# Shaping a minibinder against a ferric uptake regulator

How does a small protein grip a surface that is part oily, part charged and part loop? This site on the ferric uptake regulation protein from Planctomycetota poses that problem. A loop carrying isoleucines and aspartates runs into helices where nonpolar side chains lie among acids and bases. Covering the nonpolar patches releases water, but any polar group buried along the way needs a new partner.

The target sequence: MAELRPNSIPTDDDPPIDIADPLCAVFRRKLKAEGAKYTPERAQILDAIIRLDGMFEAETLQEHLKDRGQRVSKATVYRTIKLLQEAGIIQRVLFEDEQAHYQLVYGRRPSDLLIRVDTGEVIPIQVPELQQIRDRLAKEHGLKIQSHRLQVFAVGEGTKG

The starting binder, 63 residues long, with two helices joined by a loop: SEEEEEEEKKKLLKILEEKVIKHVKEYLEDAIEDGDIGQPEPIILFLIQMDNYYNYYKKLILQ

A model of the two together, with the target as the first chain:
Amino acid sequence: MAELRPNSIPTDDDPPIDIADPLCAVFRRKLKAEGAKYTPERAQILDAIIRLDGMFEAETLQEHLKDRGQRVSKATVYRTIKLLQEAGIIQRVLFEDEQAHYQLVYGRRPSDLLIRVDTGEVIPIQVPELQQIRDRLAKEHGLKIQSHRLQVFAVGEGTKG
Amino acid sequence: SEEEEEEEKKKLLKILEEKVIKHVKEYLEDAIEDGDIGQPEPIILFLIQMDNYYNYYKKLILQ
Repeated sequence: MAELRPNSIPTDDDPPIDIADPLCAVFRRKLKAEGAKYTPERAQILDAIIRLDGMFEAETLQEHLKDRGQRVSKATVYRTIKLLQEAGIIQRVLFEDEQAHYQLVYGRRPSDLLIRVDTGEVIPIQVPELQQIRDRLAKEHGLKIQSHRLQVFAVGEGTKG
Repeated sequence: SEEEEEEEKKKLLKILEEKVIKHVKEYLEDAIEDGDIGQPEPIILFLIQMDNYYNYYKKLILQ
């Protein structure tokens, strides 16, 4: 049972603002590391993901691009999704149906998630207690936090089990 | 305190502005080095995304 040490320094309930690097800059650095270019198609894919602002599938993303008059090949979408995952910009969210779902994770306020597995709804939540625990544990081990992820999987109250 | 909050806001805005300048500069330098400066669409999209980034954090800081 871990116990958080009291700190004599006054702390407000509001967490401090952390200014992350811009998504486009993170993506550009990943592309440069792979010897790839920041093409209009890849910029359009990133912009579409930001605009969807939720969980998506590659087909939904491709349909969104098409609706905006932006025709991007399926191959380019999948290759770009892979690069975005490796850069930590999006993450795969697994459901029982095994269709790949993704969501934007980088550059948001700490986005802990409550995921309804019965509907696929993703609910952003705030868990300030988790930040305190992670910071204490990192300090105890002489480590700097790079990130954390909390995903809580749930069903509606009327669902058995 | 109120005085500490105002000082923190000023510090965060300076950090934000410095990040915007840094990343735009790095992008343009890389584009010049790669010979891509004559293709405006990726540049425009990058700058739009940087503007969105700036406005998002500015709003968050000034809340």

However plausible they look, the structures and binding effects here are all computed, and none has been measured. Each trial makes replacements in the running best binder and is compared with it.

## The target's loop and neighboring helices

Trial 1 changes alanine 31 to glutamate, leucine 45 to serine and isoleucine 61 to glycine, and computed binding goes down. Leu45, in the binder's second helix, rests on target Ala43, whereas serine meets target Pro40. Glycine gives up a faint contact with the target's loop. Glu31 gains a salt bridge to target Lys37, but the binder shifts, and its Leu60 leaves target Ile17. Lost nonpolar contact may outweigh the new charge pair.

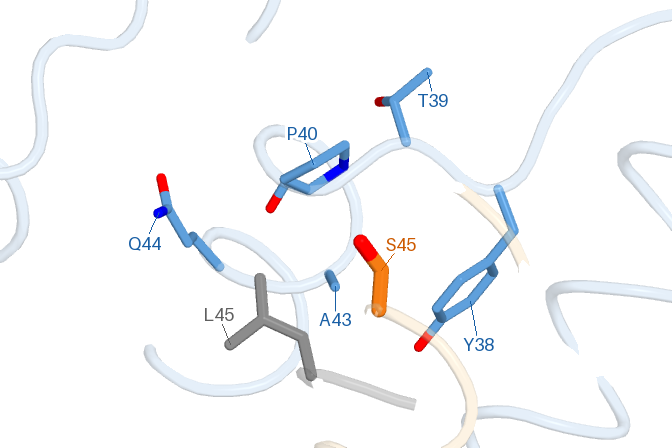
Leucine 45 to serine, with the old side chain gray, the new one orange, and target residues, including Pro40 and Ala43, blue. In every panel, a dashed line is a polar contact in that particular model; the text counts only contacts that most of the models share.

Trial 2, leucine 16 to glutamate with methionine 50 to histidine, is expected to reduce affinity sharply. Leu16 covers target Ile19, and Met50 lies against target Pro22 and Cys24. With both made polar, the model cannot place the binder reliably, perhaps because these patches need oily partners.

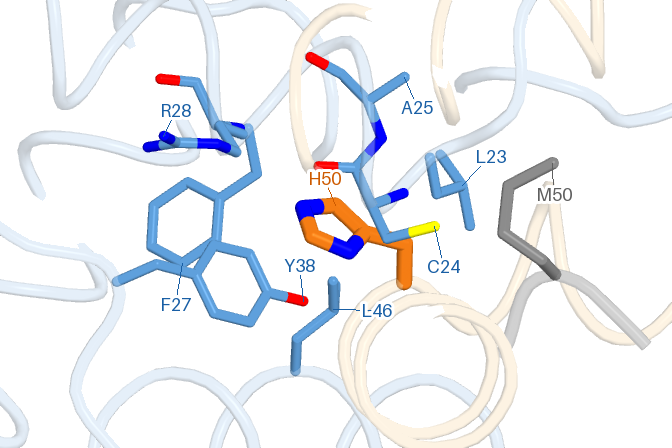
Methionine 50 to histidine, overlaid on the earlier pose near target Cys24 and Tyr38.

In trial 3, leucine 16 to phenylalanine and tyrosine 56 to phenylalanine are together expected to hurt. Phe16 still meets target Ile19, and Phe56 finds target Leu4, but binder Leu12, Ile15 and Lys19 each lose a contact with that isoleucine. The larger ring at 16 may crowd them away.

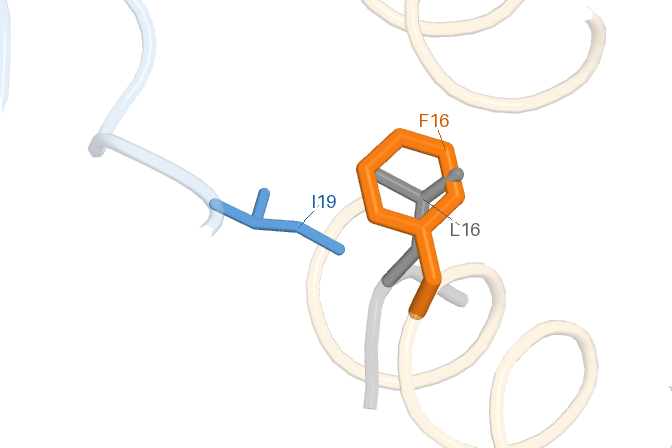
Leucine 16 to phenylalanine beside target Ile19.

Trial 4 pairs leucine 16 to isoleucine with methionine 50 to glutamine and is inferior by the score. Ile16 stays on target Ile19, while Gln50 keeps target Pro22 but loses Cys24. Hydrogen bonds from binder Lys19 and Gln49 also disappear. An amide may be a poor substitute for methionine's nonpolar tip.

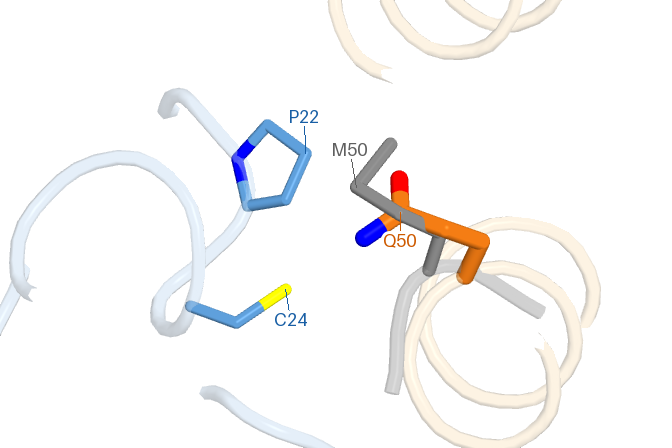
Methionine 50 to glutamine beside target Pro22 and Cys24.

Trial 5 changes tyrosine 53 to phenylalanine and tyrosine 57 to leucine, leaving the design far less likely to bind, by the model. Both binder tyrosines lie on the target's loop and hydrogen-bond to its Ala20 backbone. Neither new side chain can make that bond, which may be why no dependable complex emerges.

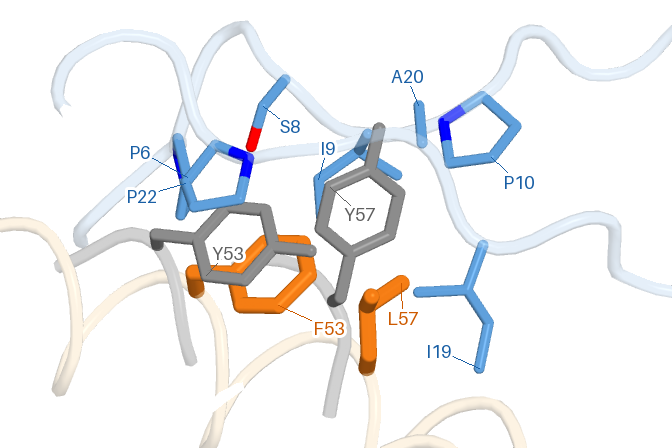
Tyrosine 53 to phenylalanine and tyrosine 57 to leucine near target Ile19, Ala20 and Pro22.

With isoleucine 15 to methionine and leucine 60 to aspartate, trial 6 sends computed binding down. Position 15 now only grazes target Ile19, and position 60 only grazes target Ile17. Loosening two nonpolar contacts is the likely cost.

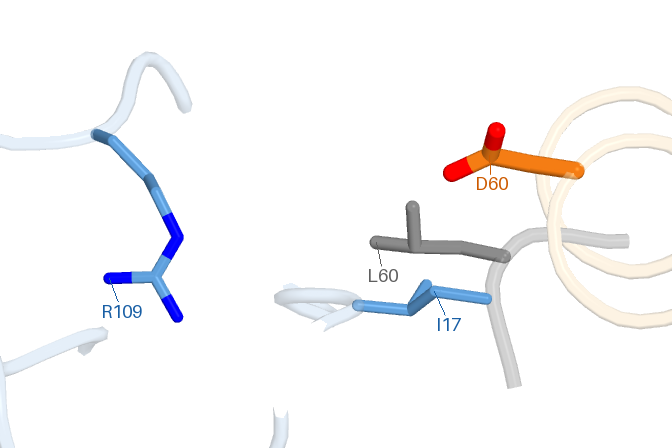
Leucine 60 to aspartate near target Ile17 and Arg109.

## Along the binder's second helix

Trial 7, leucine 45 to tryptophan with asparagine 52 to glutamate, is expected to enhance affinity. Where leucine meets only target Ala43, the broad indole also spans Pro40, Gln44 and Asp47. Position 52, previously without a stable partner, brings a negative charge near target Asp47. That looks unfavorable, though the two effects cannot be separated here. Both replacements enter the running best.

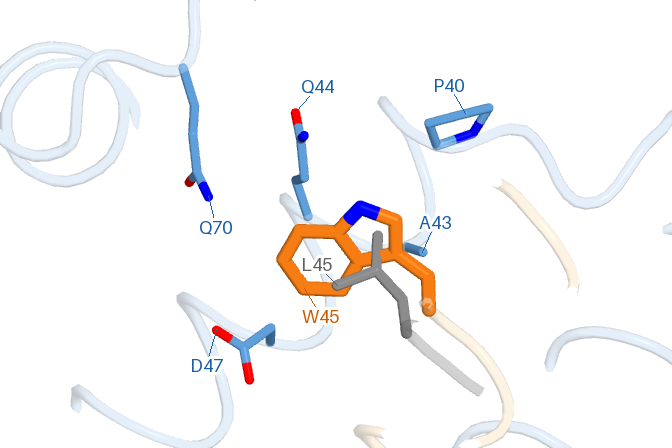
Leucine 45 to tryptophan among target Pro40, Ala43, Gln44 and Asp47.

Trial 8 takes leucine 12 to proline and tyrosine 53 to phenylalanine, and is far inferior by the score. The binder's placement becomes uncertain. Proline may disrupt the first helix where Leu12 covers target Ile17 and Ile19, while phenylalanine lacks the hydroxyl for target Ala20.

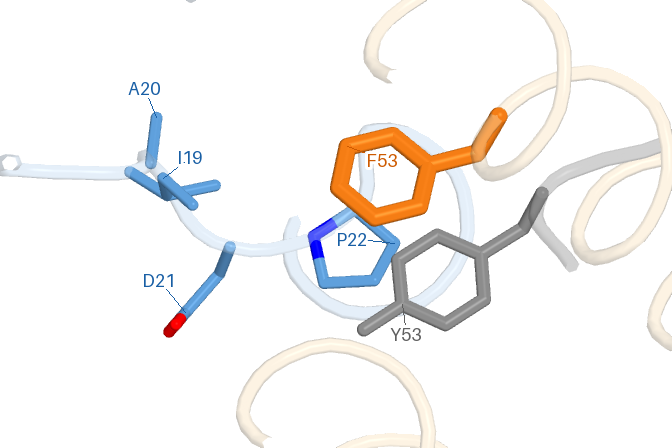
Tyrosine 53 to phenylalanine beside target Ala20, Asp21 and Pro22.

Glutamine 49 to arginine and tyrosine 53 to isoleucine, in trial 9, are expected to hurt badly. Gln49 had hydrogen-bonded to target Tyr38 and the Ala43 backbone. Arginine may fit poorly there, and isoleucine offers neither tyrosine's ring nor its hydroxyl, but there is no trustworthy structure to check.

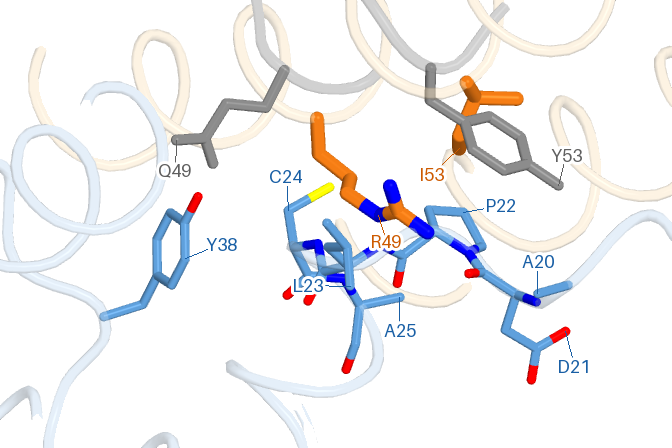
Glutamine 49 to arginine and tyrosine 53 to isoleucine, overlaid on the earlier pose near target Pro22, Cys24 and Tyr38.

Trial 10 changes leucine 12 to methionine and tyrosine 53 to lysine, and computed binding falls steeply. The model again finds no convincing arrangement. Flexible chains replace two residues that rest on the target's loop, and lysine probably covers its Asp21 and Pro22 less well than a ring does.

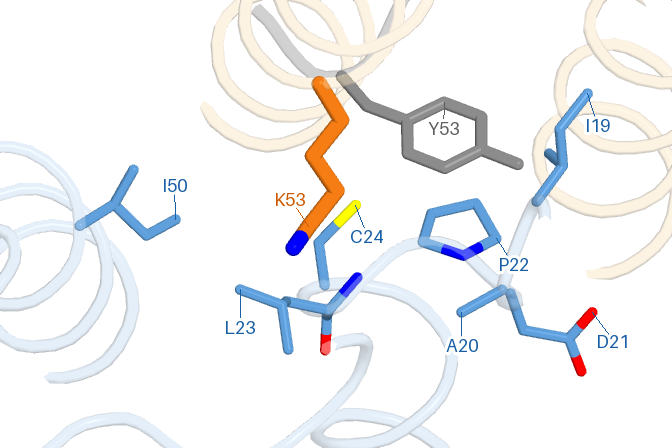
Tyrosine 53 to lysine, overlaid on the earlier pose near target Ala20, Asp21 and Pro22.

Trial 11 combines tyrosine 53 to aspartate, tyrosine 56 to phenylalanine and isoleucine 61 to valine, and is expected to reduce affinity greatly. Tyr56 had only brushed target Arg108, while Ile61 had rested on target Ile17. The new contacts are uncertain, but Asp53 would trade an aromatic ring for a like charge beside target Asp21.

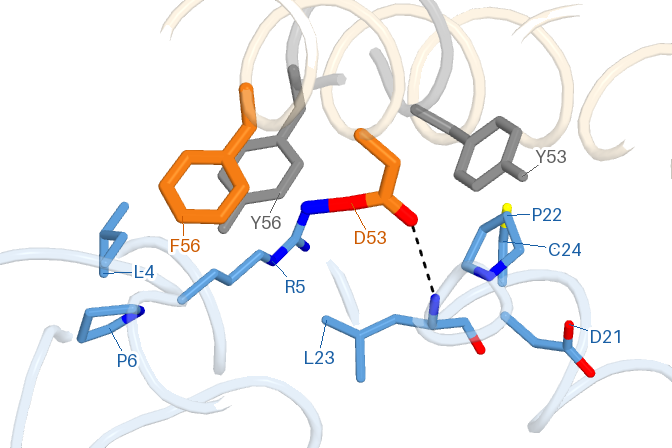
Tyrosine 53 to aspartate and tyrosine 56 to phenylalanine near target Leu4, Asp21 and Pro22.

## Between target Cys24 and Asp47

After isoleucine 15 to tryptophan and glutamine 49 to methionine, the design in trial 12 is less likely to bind, by the model. Met49 touches target Cys24, Ala43 and Leu46 but forfeits glutamine's hydrogen bonds. Trp15 adds target Pro16, yet binder Leu16 and His23 lose target Ile19 and Asp21, respectively. The added nonpolar contact apparently fails to repay these losses.

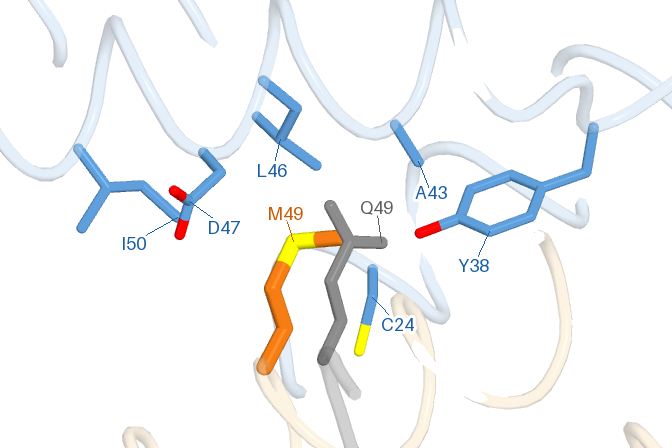
Glutamine 49 to methionine among target Cys24, Tyr38, Ala43 and Leu46.

Trial 13 changes isoleucine 37 to alanine, glutamine 49 to histidine and leucine 60 to lysine, leaving computed binding about level. His49 exchanges glutamine's hydrogen bonds for one to target Asp47, Lys60 nearly loses target Ile17, and position 37 has no lasting contact either way. A gain and a loss may cancel. The running best stays.

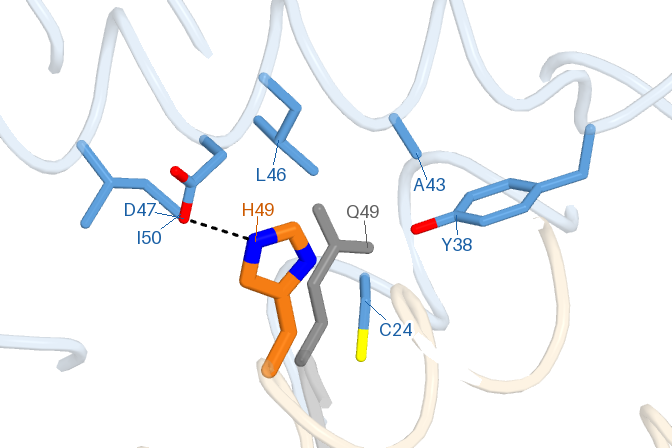
Glutamine 49 to histidine near target Cys24, Leu46 and Asp47.

Trial 14, tyrosine 27 to alanine with glutamine 49 to histidine, is superior by the score. His49 nestles against target Cys24, Leu46 and Ile50 and hydrogen-bonds to Asp47, a mixed surface that plausibly suits a polar ring. Ala27 largely vacates target Arg28, which gains a salt bridge with binder Glu26 and contact with binder Phe46. Either replacement could contribute, and both carry forward.

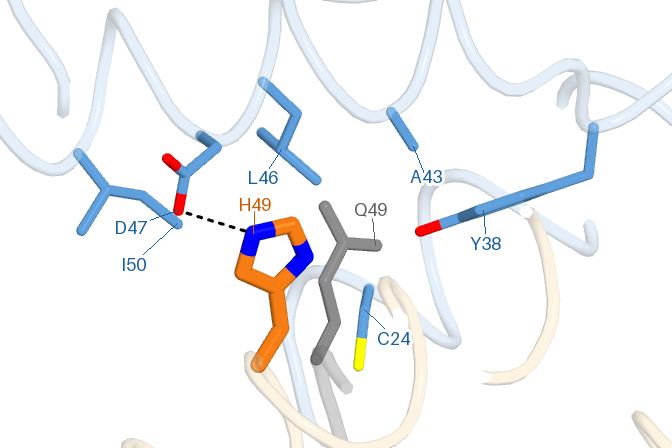
Glutamine 49 to histidine among target Cys24, Leu46, Asp47 and Ile50.

## The target's basic edge and the binder's turn

In trial 15, aspartate 30 to valine and methionine 50 to glutamine are expected to reduce affinity. Valine abandons salt bridges to target Arg28 and Lys32. Gln50 retains both target Pro22 and Cys24, so any cost there may come from its polarity.

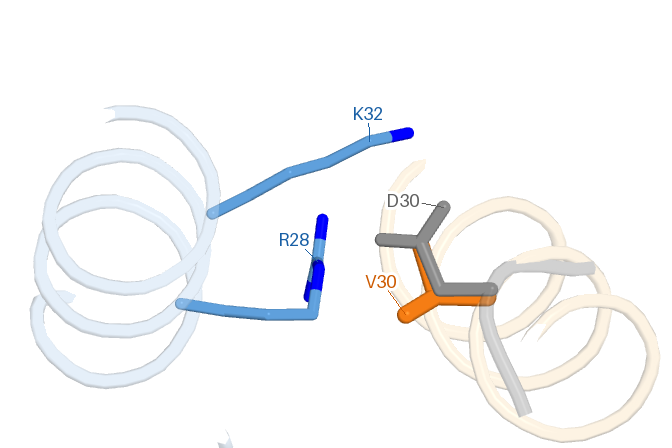
Aspartate 30 to valine beside target Arg28 and Lys32.

Trial 16 changes aspartate 36 to threonine, tryptophan 45 to leucine and aspartate 51 to lysine, and computed binding goes up. In the binder's turn, Thr36 settles against target Lys37, which aspartate had only skimmed, and binder Asp34 adds a backbone hydrogen bond to that lysine. Leucine keeps tryptophan's contacts with target Ala43, Gln44 and Asp47, so the large ring seems dispensable here. Position 51 still has no stable partner, while binder Glu52 is no longer close to target Asp47. All three replacements join the running best, their shares unresolved.

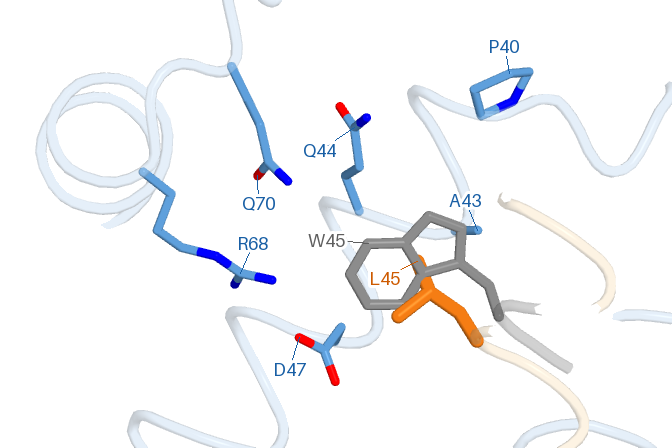
Tryptophan 45 to leucine near target Ala43, Gln44 and Asp47.

Trial 17 brings isoleucine 15 to methionine, aspartate 30 to tyrosine and leucine 60 to methionine, with little expected change in affinity. Met15 loosens on target Ile19, and Met60 holds target Ile17. Tyr30 lies along target Arg28 and Lys32, perhaps making up in packing for the lost salt bridges. None is kept.

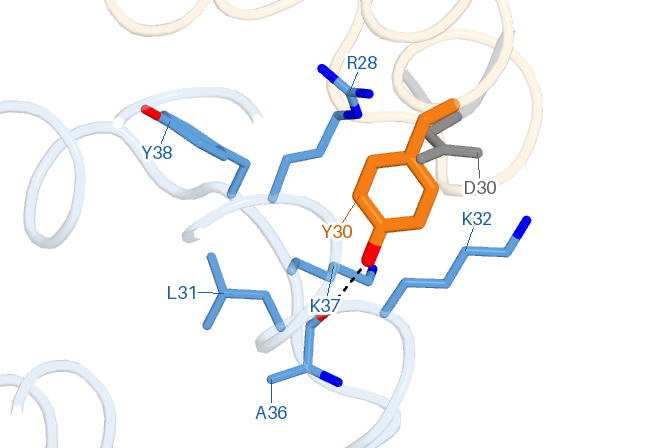
Aspartate 30 to tyrosine near target Arg28 and Lys32.

## Around target Asp21

Histidine 23 to arginine with alanine 27 to valine, in trial 18, is expected to hurt. Arg23 turns a hydrogen bond with target Asp21 into a salt bridge but approaches the target's positive Arg29. Val27 reaches target Pro22 and Ala25. The binder shifts: its Ile15 and Leu16 leave target Ile19, and its Lys19 loses the bridge to target Asp21. The new contacts seem to come at the expense of established ones.

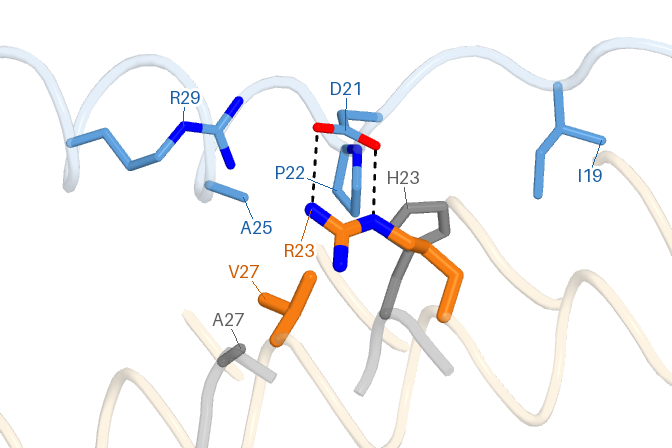
Histidine 23 to arginine and alanine 27 to valine near target Asp21, Ala25 and Arg29, with the old binder overlaid on the new pose.

Trial 19 changes lysine 19 to histidine, proline 42 to valine and tyrosine 53 to lysine, and is far inferior by the score. His19 trades the salt bridge with target Asp21 for a hydrogen bond to the target's Ala20 backbone, while Val42 keeps proline's partners. Lys53 still bonds to target Ala20 and touches Pro22, but no longer covers Asp21. Binder Ile15 and Phe46 also lose contacts. Preserving the hydrogen bond at 53 is apparently not enough.

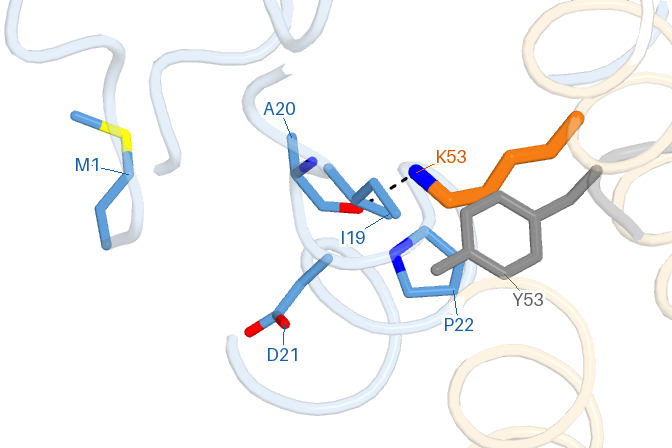
Tyrosine 53 to lysine beside target Ala20, Asp21 and Pro22.

## The whole interface

The overall best comes from trial 16: SEEEEEEEKKKLLKILEEKVIKHVKEALEDAIEDGTIGQPEPIILFLIHMKEYYNYYKKLILQ

It carries tyrosine 27 to alanine, aspartate 36 to threonine, glutamine 49 to histidine, aspartate 51 to lysine and asparagine 52 to glutamate, the last now paired with target Arg51. By the model, it is far more likely to bind than the start, and its interface is confidently predicted.

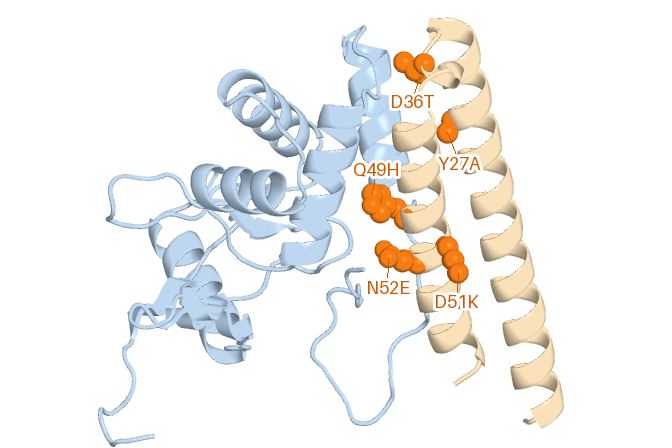
The final complex, with the target pale blue, the binder pale orange and side chains that differ from the start as orange spheres.

The predictions favor aliphatic side chains at binder positions 12, 15, 16 and 60 around target Ile17 and Ile19, with binder Lys19 and His23 engaging target Asp21. They favor tyrosines at 53 and 57, offering rings to the target's loop and hydroxyls to its backbone. Every trial replacing Tyr53 fares far worse, though none replaces it alone.

Against the target's helices, the preferred binder has nonpolar Leu45, Phe46 and Met50, a histidine at 49 that both packs and hydrogen-bonds, and Thr36 in the turn. Acids at 26 and 30 complement target Arg28 and Lys32, although tyrosine at 30 appears tolerated. The predictions argue against polar replacements at 50, extra bulk around target Ile19, and new salt bridges that come with a looser hold on the target's loop.